User: Which surface of arabinose 5-phosphate isomerase KdsD does this nanobody cover?

Target: MKVTDIMTKGVYTVEEGTSLAEVLKIMARHQISGLGVVDEFGDIQGVVSDSDIIDAFTTGKDLKNLSVKDIMMPFSIVTYPDEEISEAIRKMAENMIHRIFVVKEKKAEPRTLSKDIVLYPVGIISSSDIVRAVGEGIIE

Starting nanobody: QVQLVESGGALVQPGGSLRLSCAASGFKVRWYLMRWYRQAPGKEREWVAGMQSGGTSTSYEDSVKGRFTISRDDARNTVYLQMNSLKPEDTAVYYCNVKIGRRYWGQGTQVTVSS

Expert: It covers a helix bearing target E87, R90 and K91, plus strands and loops around D43, Y80 and D116. Numbering is sequential along each chain, not by an antibody scheme. All structures and mutation effects here are computed, not measured. Each step is compared with the template, the best design so far.

User: In CDR1, W31 lies against target R90, K91 and E94, while R35 pairs with target D116 and contacts I117. Does W31S/R35M make association less stable?

Expert: Yes, much less stable in the prediction, with no reliable pose. Losing a broad ring and a salt bridge could both matter.

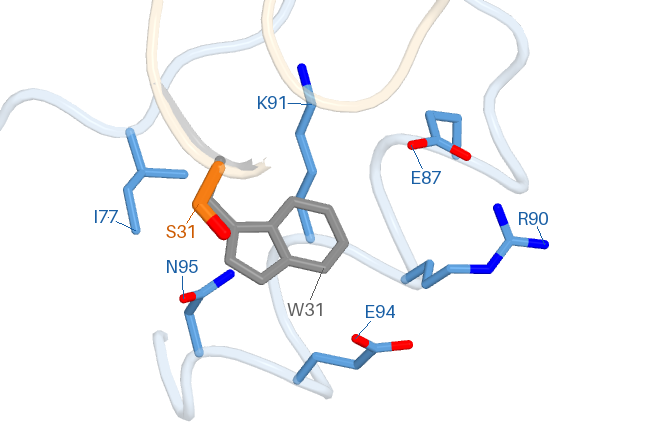
W31S overlaid on the earlier pose near target R90, K91 and E94, with the old side chain gray, the new orange and target residues blue. In every panel, a dashed line is a polar contact in that particular model; some don't hold up in repeat predictions, and the text doesn't count them.

User: K99 in CDR3 salt-bridges target D43 and hydrogen-bonds to I44's backbone. Is K99I enhancing, neutral or detrimental for affinity?

Expert: Detrimental, as modelled. The pose is uncertain, but isoleucine's side chain can make neither polar bond.

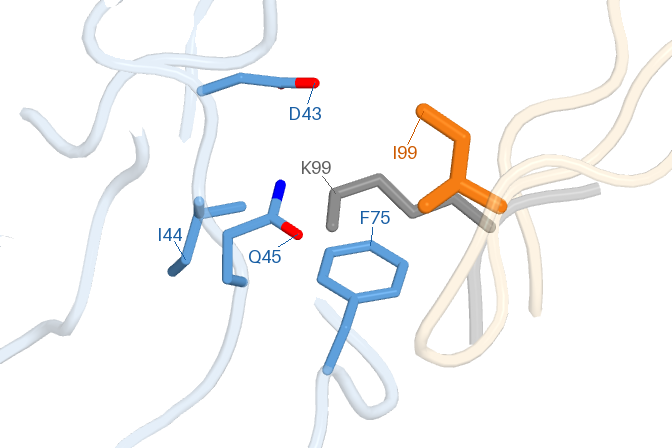
K99I near target D43 and I44.

User: In CDR1, R30 pairs with target E87 near R90, and L33 rests against target L119. What's the binding outcome of R30Q/L33I?

Expert: A predicted reduction, without a dependable pose. Either the lost charge or the altered branching could be responsible.

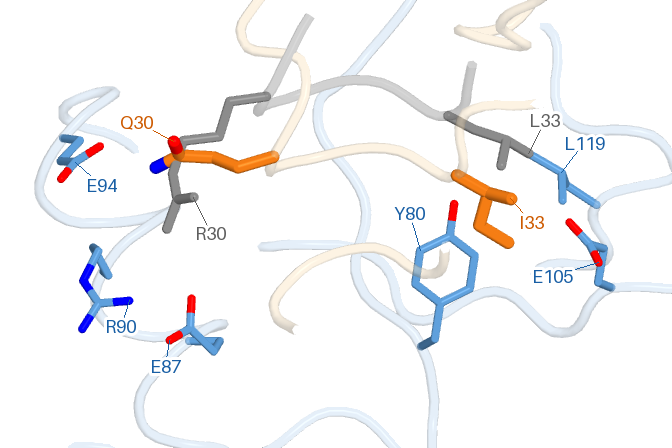
R30Q/L33I near target E87, R90 and L119.

User: W31 covers the target helix, while T56 in CDR2 has no lasting contact. Does W31Y/T56S weaken association?

Expert: Yes, it is predicted to, and placement is unclear. I suspect tyrosine's smaller ring, although T56S isn't tested separately.

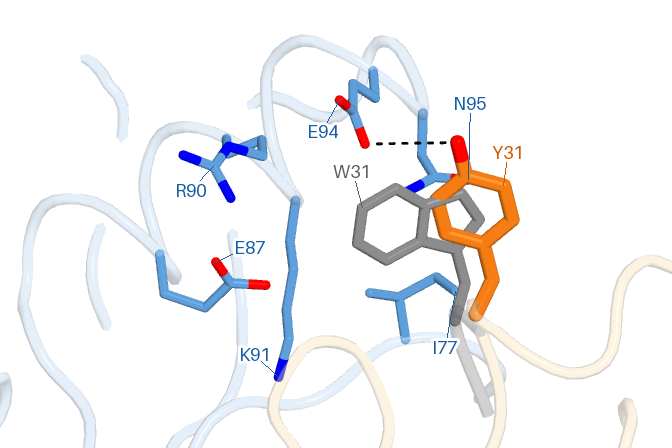
W31Y near target R90, K91 and E94.

User: S53 in CDR2 hydrogen-bonds to target K91. How would you classify S53Y?

Expert: Detrimental to predicted affinity. No trustworthy pose emerges; the ring may be too bulky here.

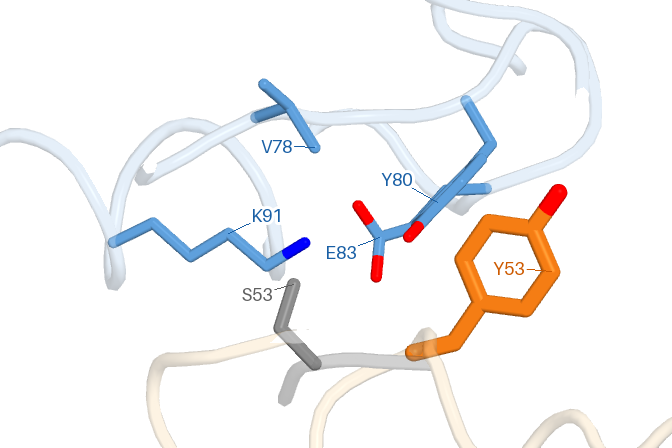
S53Y overlaid on the earlier pose near target Y80 and K91.

User: Neighboring G54 only grazes target E87 and K91. What comes of G54L?

Expert: A reduction in expected binding, with the geometry unresolved. The loop may need glycine's small size or flexibility.

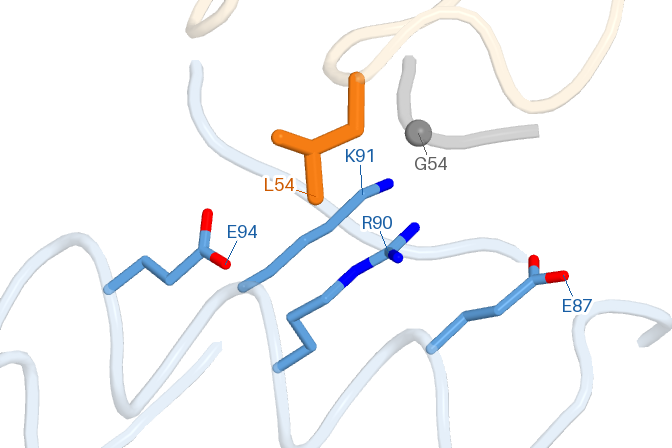
G54L near target E87 and K91.

User: Does G54Y, beside those same target residues, make association less stable?

Expert: Yes, in the model, again without a settled pose. Two different large side chains fare worse, suggesting a backbone or space constraint.

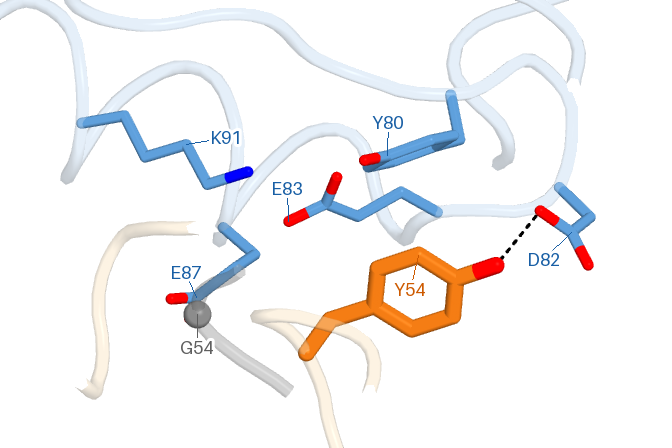
G54Y near target E87 and K91.

User: R35 pairs with target D116, and S53 bonds to target K91. How does R35E/S53F rate?

Expert: Strongly detrimental, by prediction, and the pose is undetermined. Glutamate could repel D116, while phenylalanine could crowd its surroundings.

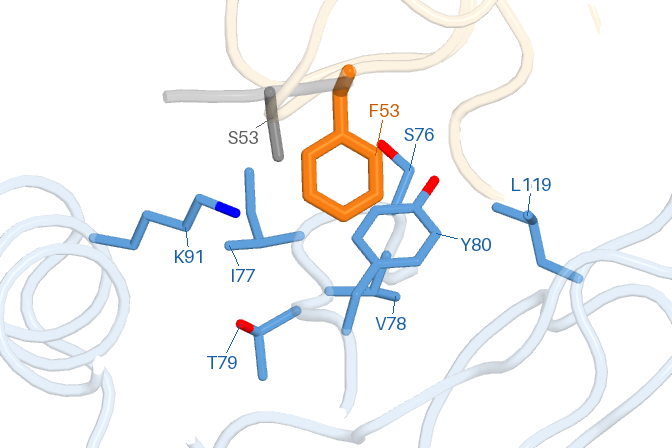
S53F near target V78, Y80 and K91.

User: L33 leans on target L119. What's the outcome of L33P?

Expert: An improvement in predicted binding, making this the template. Proline only brushes target Y80 and L119, so contacts don't explain the gain; it may stiffen CDR1 usefully.

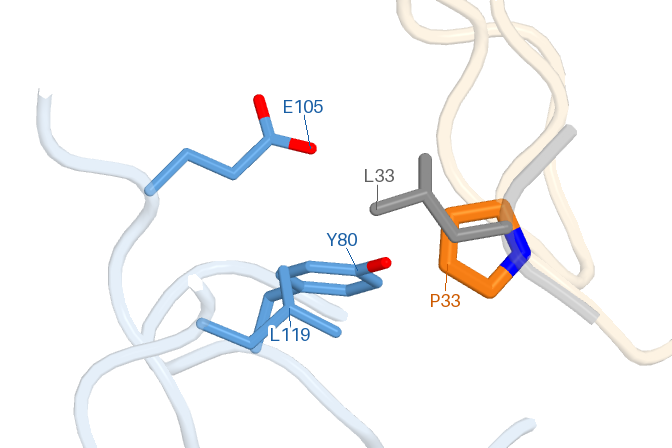
L33P near target Y80 and L119.

User: Q52 in CDR2 lies against target Y80. Does Q52N destabilize association?

Expert: Yes, sharply in the prediction, leaving no credible pose. Asparagine keeps the amide but is a carbon shorter, so reach probably matters.

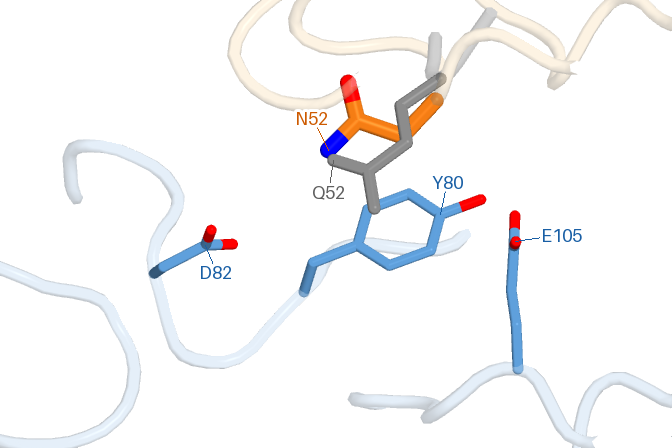
Q52N near target Y80, D82 and E105.

User: S53 bonds to target K91, and K99 contacts target D43, I44 and L119. How would you classify S53N/K99Q?

Expert: Enhancing, as computed, and both enter the template. N53 hydrogen-bonds to target Y80 and V78's backbone, keeping a backbone bond with K91. Q99 hydrogen-bonds to target D43 and I44's backbone, suggesting that charge is dispensable there. Binder W47 gains a backbone bond with target K115, while binder R35 loses its bonds to target E105 and I117. Neither mutation can take sole credit.

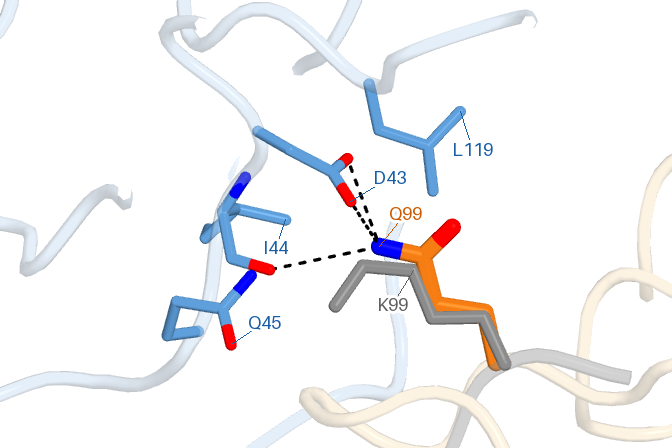
K99Q near target D43, I44 and L119.

User: P33 skims target V78, Y80 and L119. R103 in CDR3 bridges target D43 and D116 and bonds to I117's backbone. What follows from P33R/R103F?

Expert: A large predicted reduction, with no firm placement. Phenylalanine cannot pair with the aspartates, and arginine may disturb CDR1.

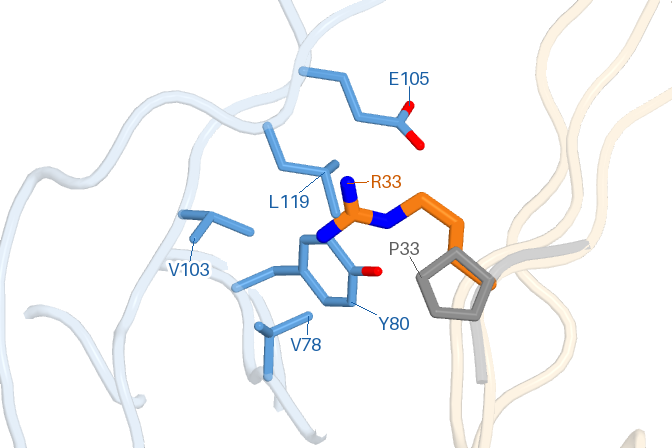
P33R overlaid on the earlier pose near target Y80, E105 and L119.

User: R30 pairs with target E87, and G101 in CDR3 lightly contacts target I44, Q45, F75 and S76. Does R30G/G101A make association less stable?

Expert: Yes, far less, according to the model, which cannot place it reliably. A lost salt bridge or a crowded turn might account for that.

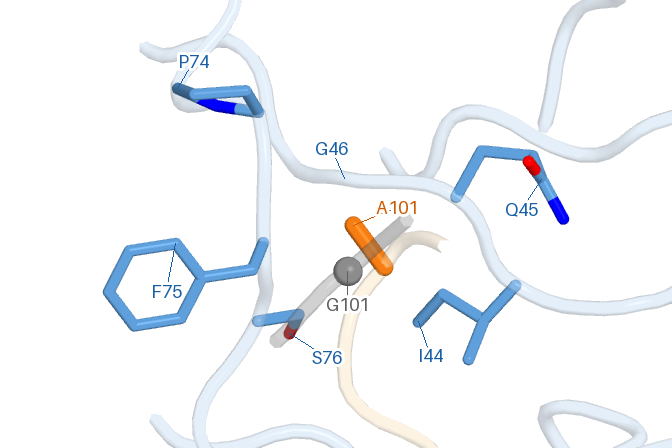
G101A near target I44, Q45, F75 and S76.

User: Q52 still rests against target Y80. Is Q52R enhancing, neutral or detrimental?

Expert: Enhancing for predicted affinity, so it joins the template. Arginine retains the Y80 contact and forms salt bridges with target D82 and E105. Alongside Q52N, this suggests that length helps, with positive charge suiting the acidic pair.

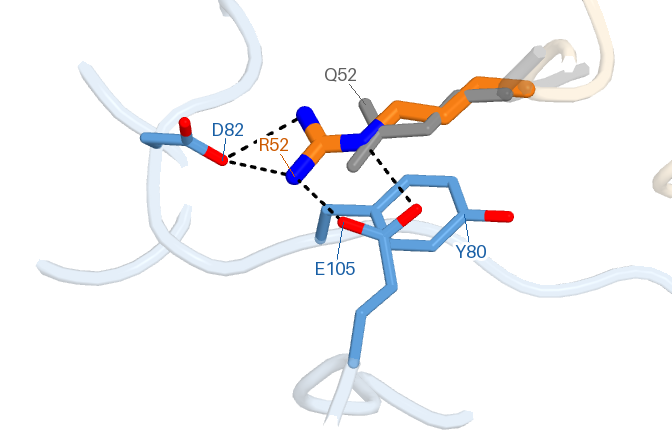
Q52R near target Y80, D82 and E105.

User: In CDR3, I100 contacts target F75, and R103 engages target D43, D116 and I117. What's the outcome of I100L/R103K?

Expert: A predicted improvement, and both carry forward. K103 preserves arginine's bonds, while L100 keeps F75 and adds a backbone hydrogen bond with target S76. Binder R102 gains a salt bridge with target E16 and contact with Q45. The loop may sit better, though the two contributions can't be separated.

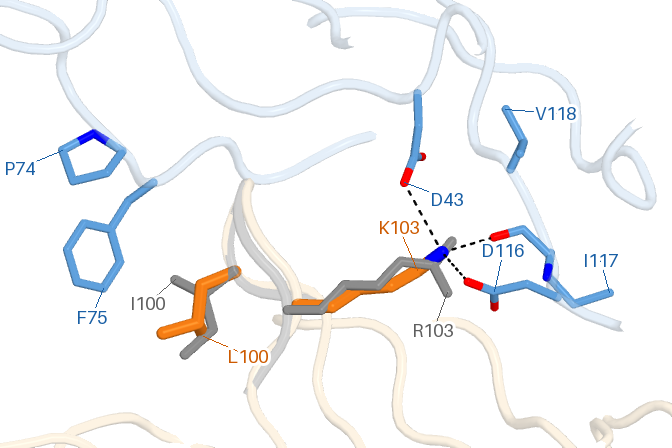
I100L/R103K near target D43, F75 and D116.

User: W31 now lies along target K91, E94 and N95, and G101 grazes target I44 to G46 and P74 to S76. Does W31N/G101I weaken association?

Expert: Yes, greatly, as modelled. N31 only brushes target S76, I77 and N95. I101 meets target P74, but binder L100 and R102 lose their backbone bonds to the target, and R102 its salt bridge. Lost helix coverage and a displaced CDR3 are both plausible causes.

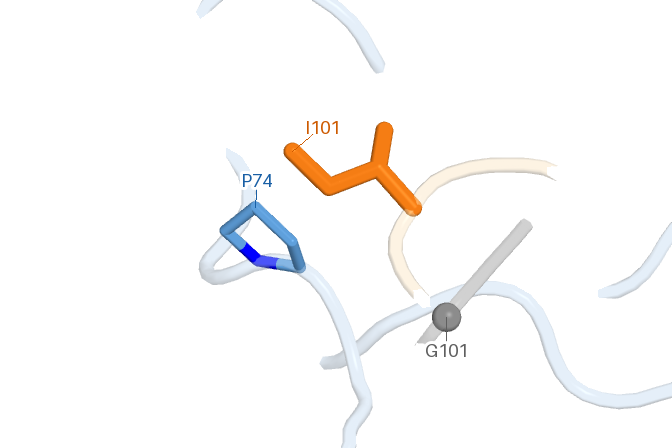
G101I near target P74, with the old binder overlaid on the new pose.

User: Y32 in CDR1 contacts target I77, and P33 skims target V78, Y80 and L119. How does Y32F/P33R rate?

Expert: Strongly detrimental in the prediction. F32 touches target F75 and I77, while R33 pairs with target E105 and meets I117 and L119. Other contacts shift, with binder R35 pairing with target D116 and binder E44 leaving target L113. The contacts don't readily explain the drop; losing proline's rigidity might.

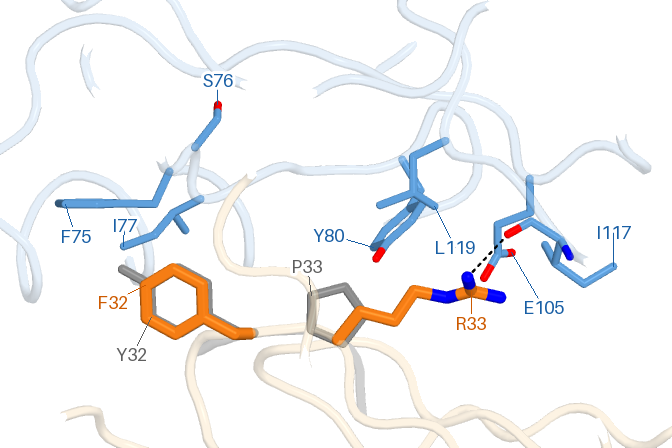
Y32F/P33R near target F75, I77, E105 and L119.

User: Which design is best overall?

Expert: The one carrying L33P/Q52R/S53N/K99Q/I100L/R103K, with a confidently modelled interface and far better predicted binding than the start.

Final nanobody: QVQLVESGGALVQPGGSLRLSCAASGFKVRWYPMRWYRQAPGKEREWVAGMRNGGTSTSYEDSVKGRFTISRDDARNTVYLQMNSLKPEDTAVYYCNVQLGRKYWGQGTQVTVSS

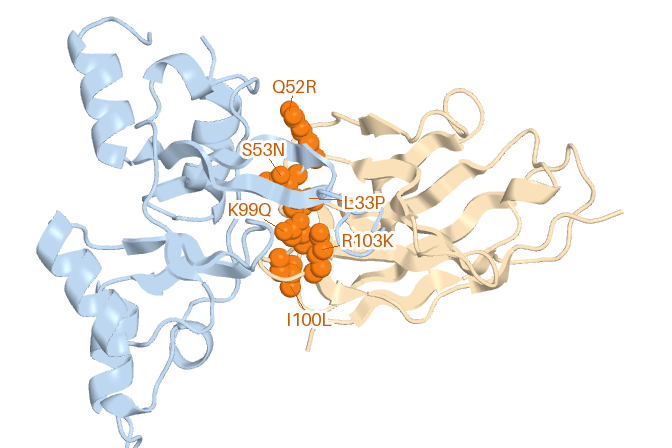
The final complex, with the target pale blue, the binder pale orange and side chains differing from the start as orange spheres.

User: What does this target want from a binder?

Expert: The predictions favor positive side chains at its acidic patches: a long arginine at binder 52 for target Y80, D82 and E105, and lysine at 103 for target D43 and D116. They favor compact asparagine at binder 53, hydrogen-bonding glutamine at 99, leucine at 100 against target F75, and proline at 33. Only the changes at 33 and 52 show gains on their own.

The favored design also keeps W31 against the target helix, R35 against target I117, and R102 paired with target E16. Framework Y37, E44, E46, W47 and E61 hold target K107 and the stretch from L113 to I117.

The predictions argue against shortening binder 52, aromatics at 53, bulk at 54 and isoleucine at 99. On evidence from paired mutations only, they also discourage arginine at 33, phenylalanine at 103, and replacing R30, W31, R35 or G101.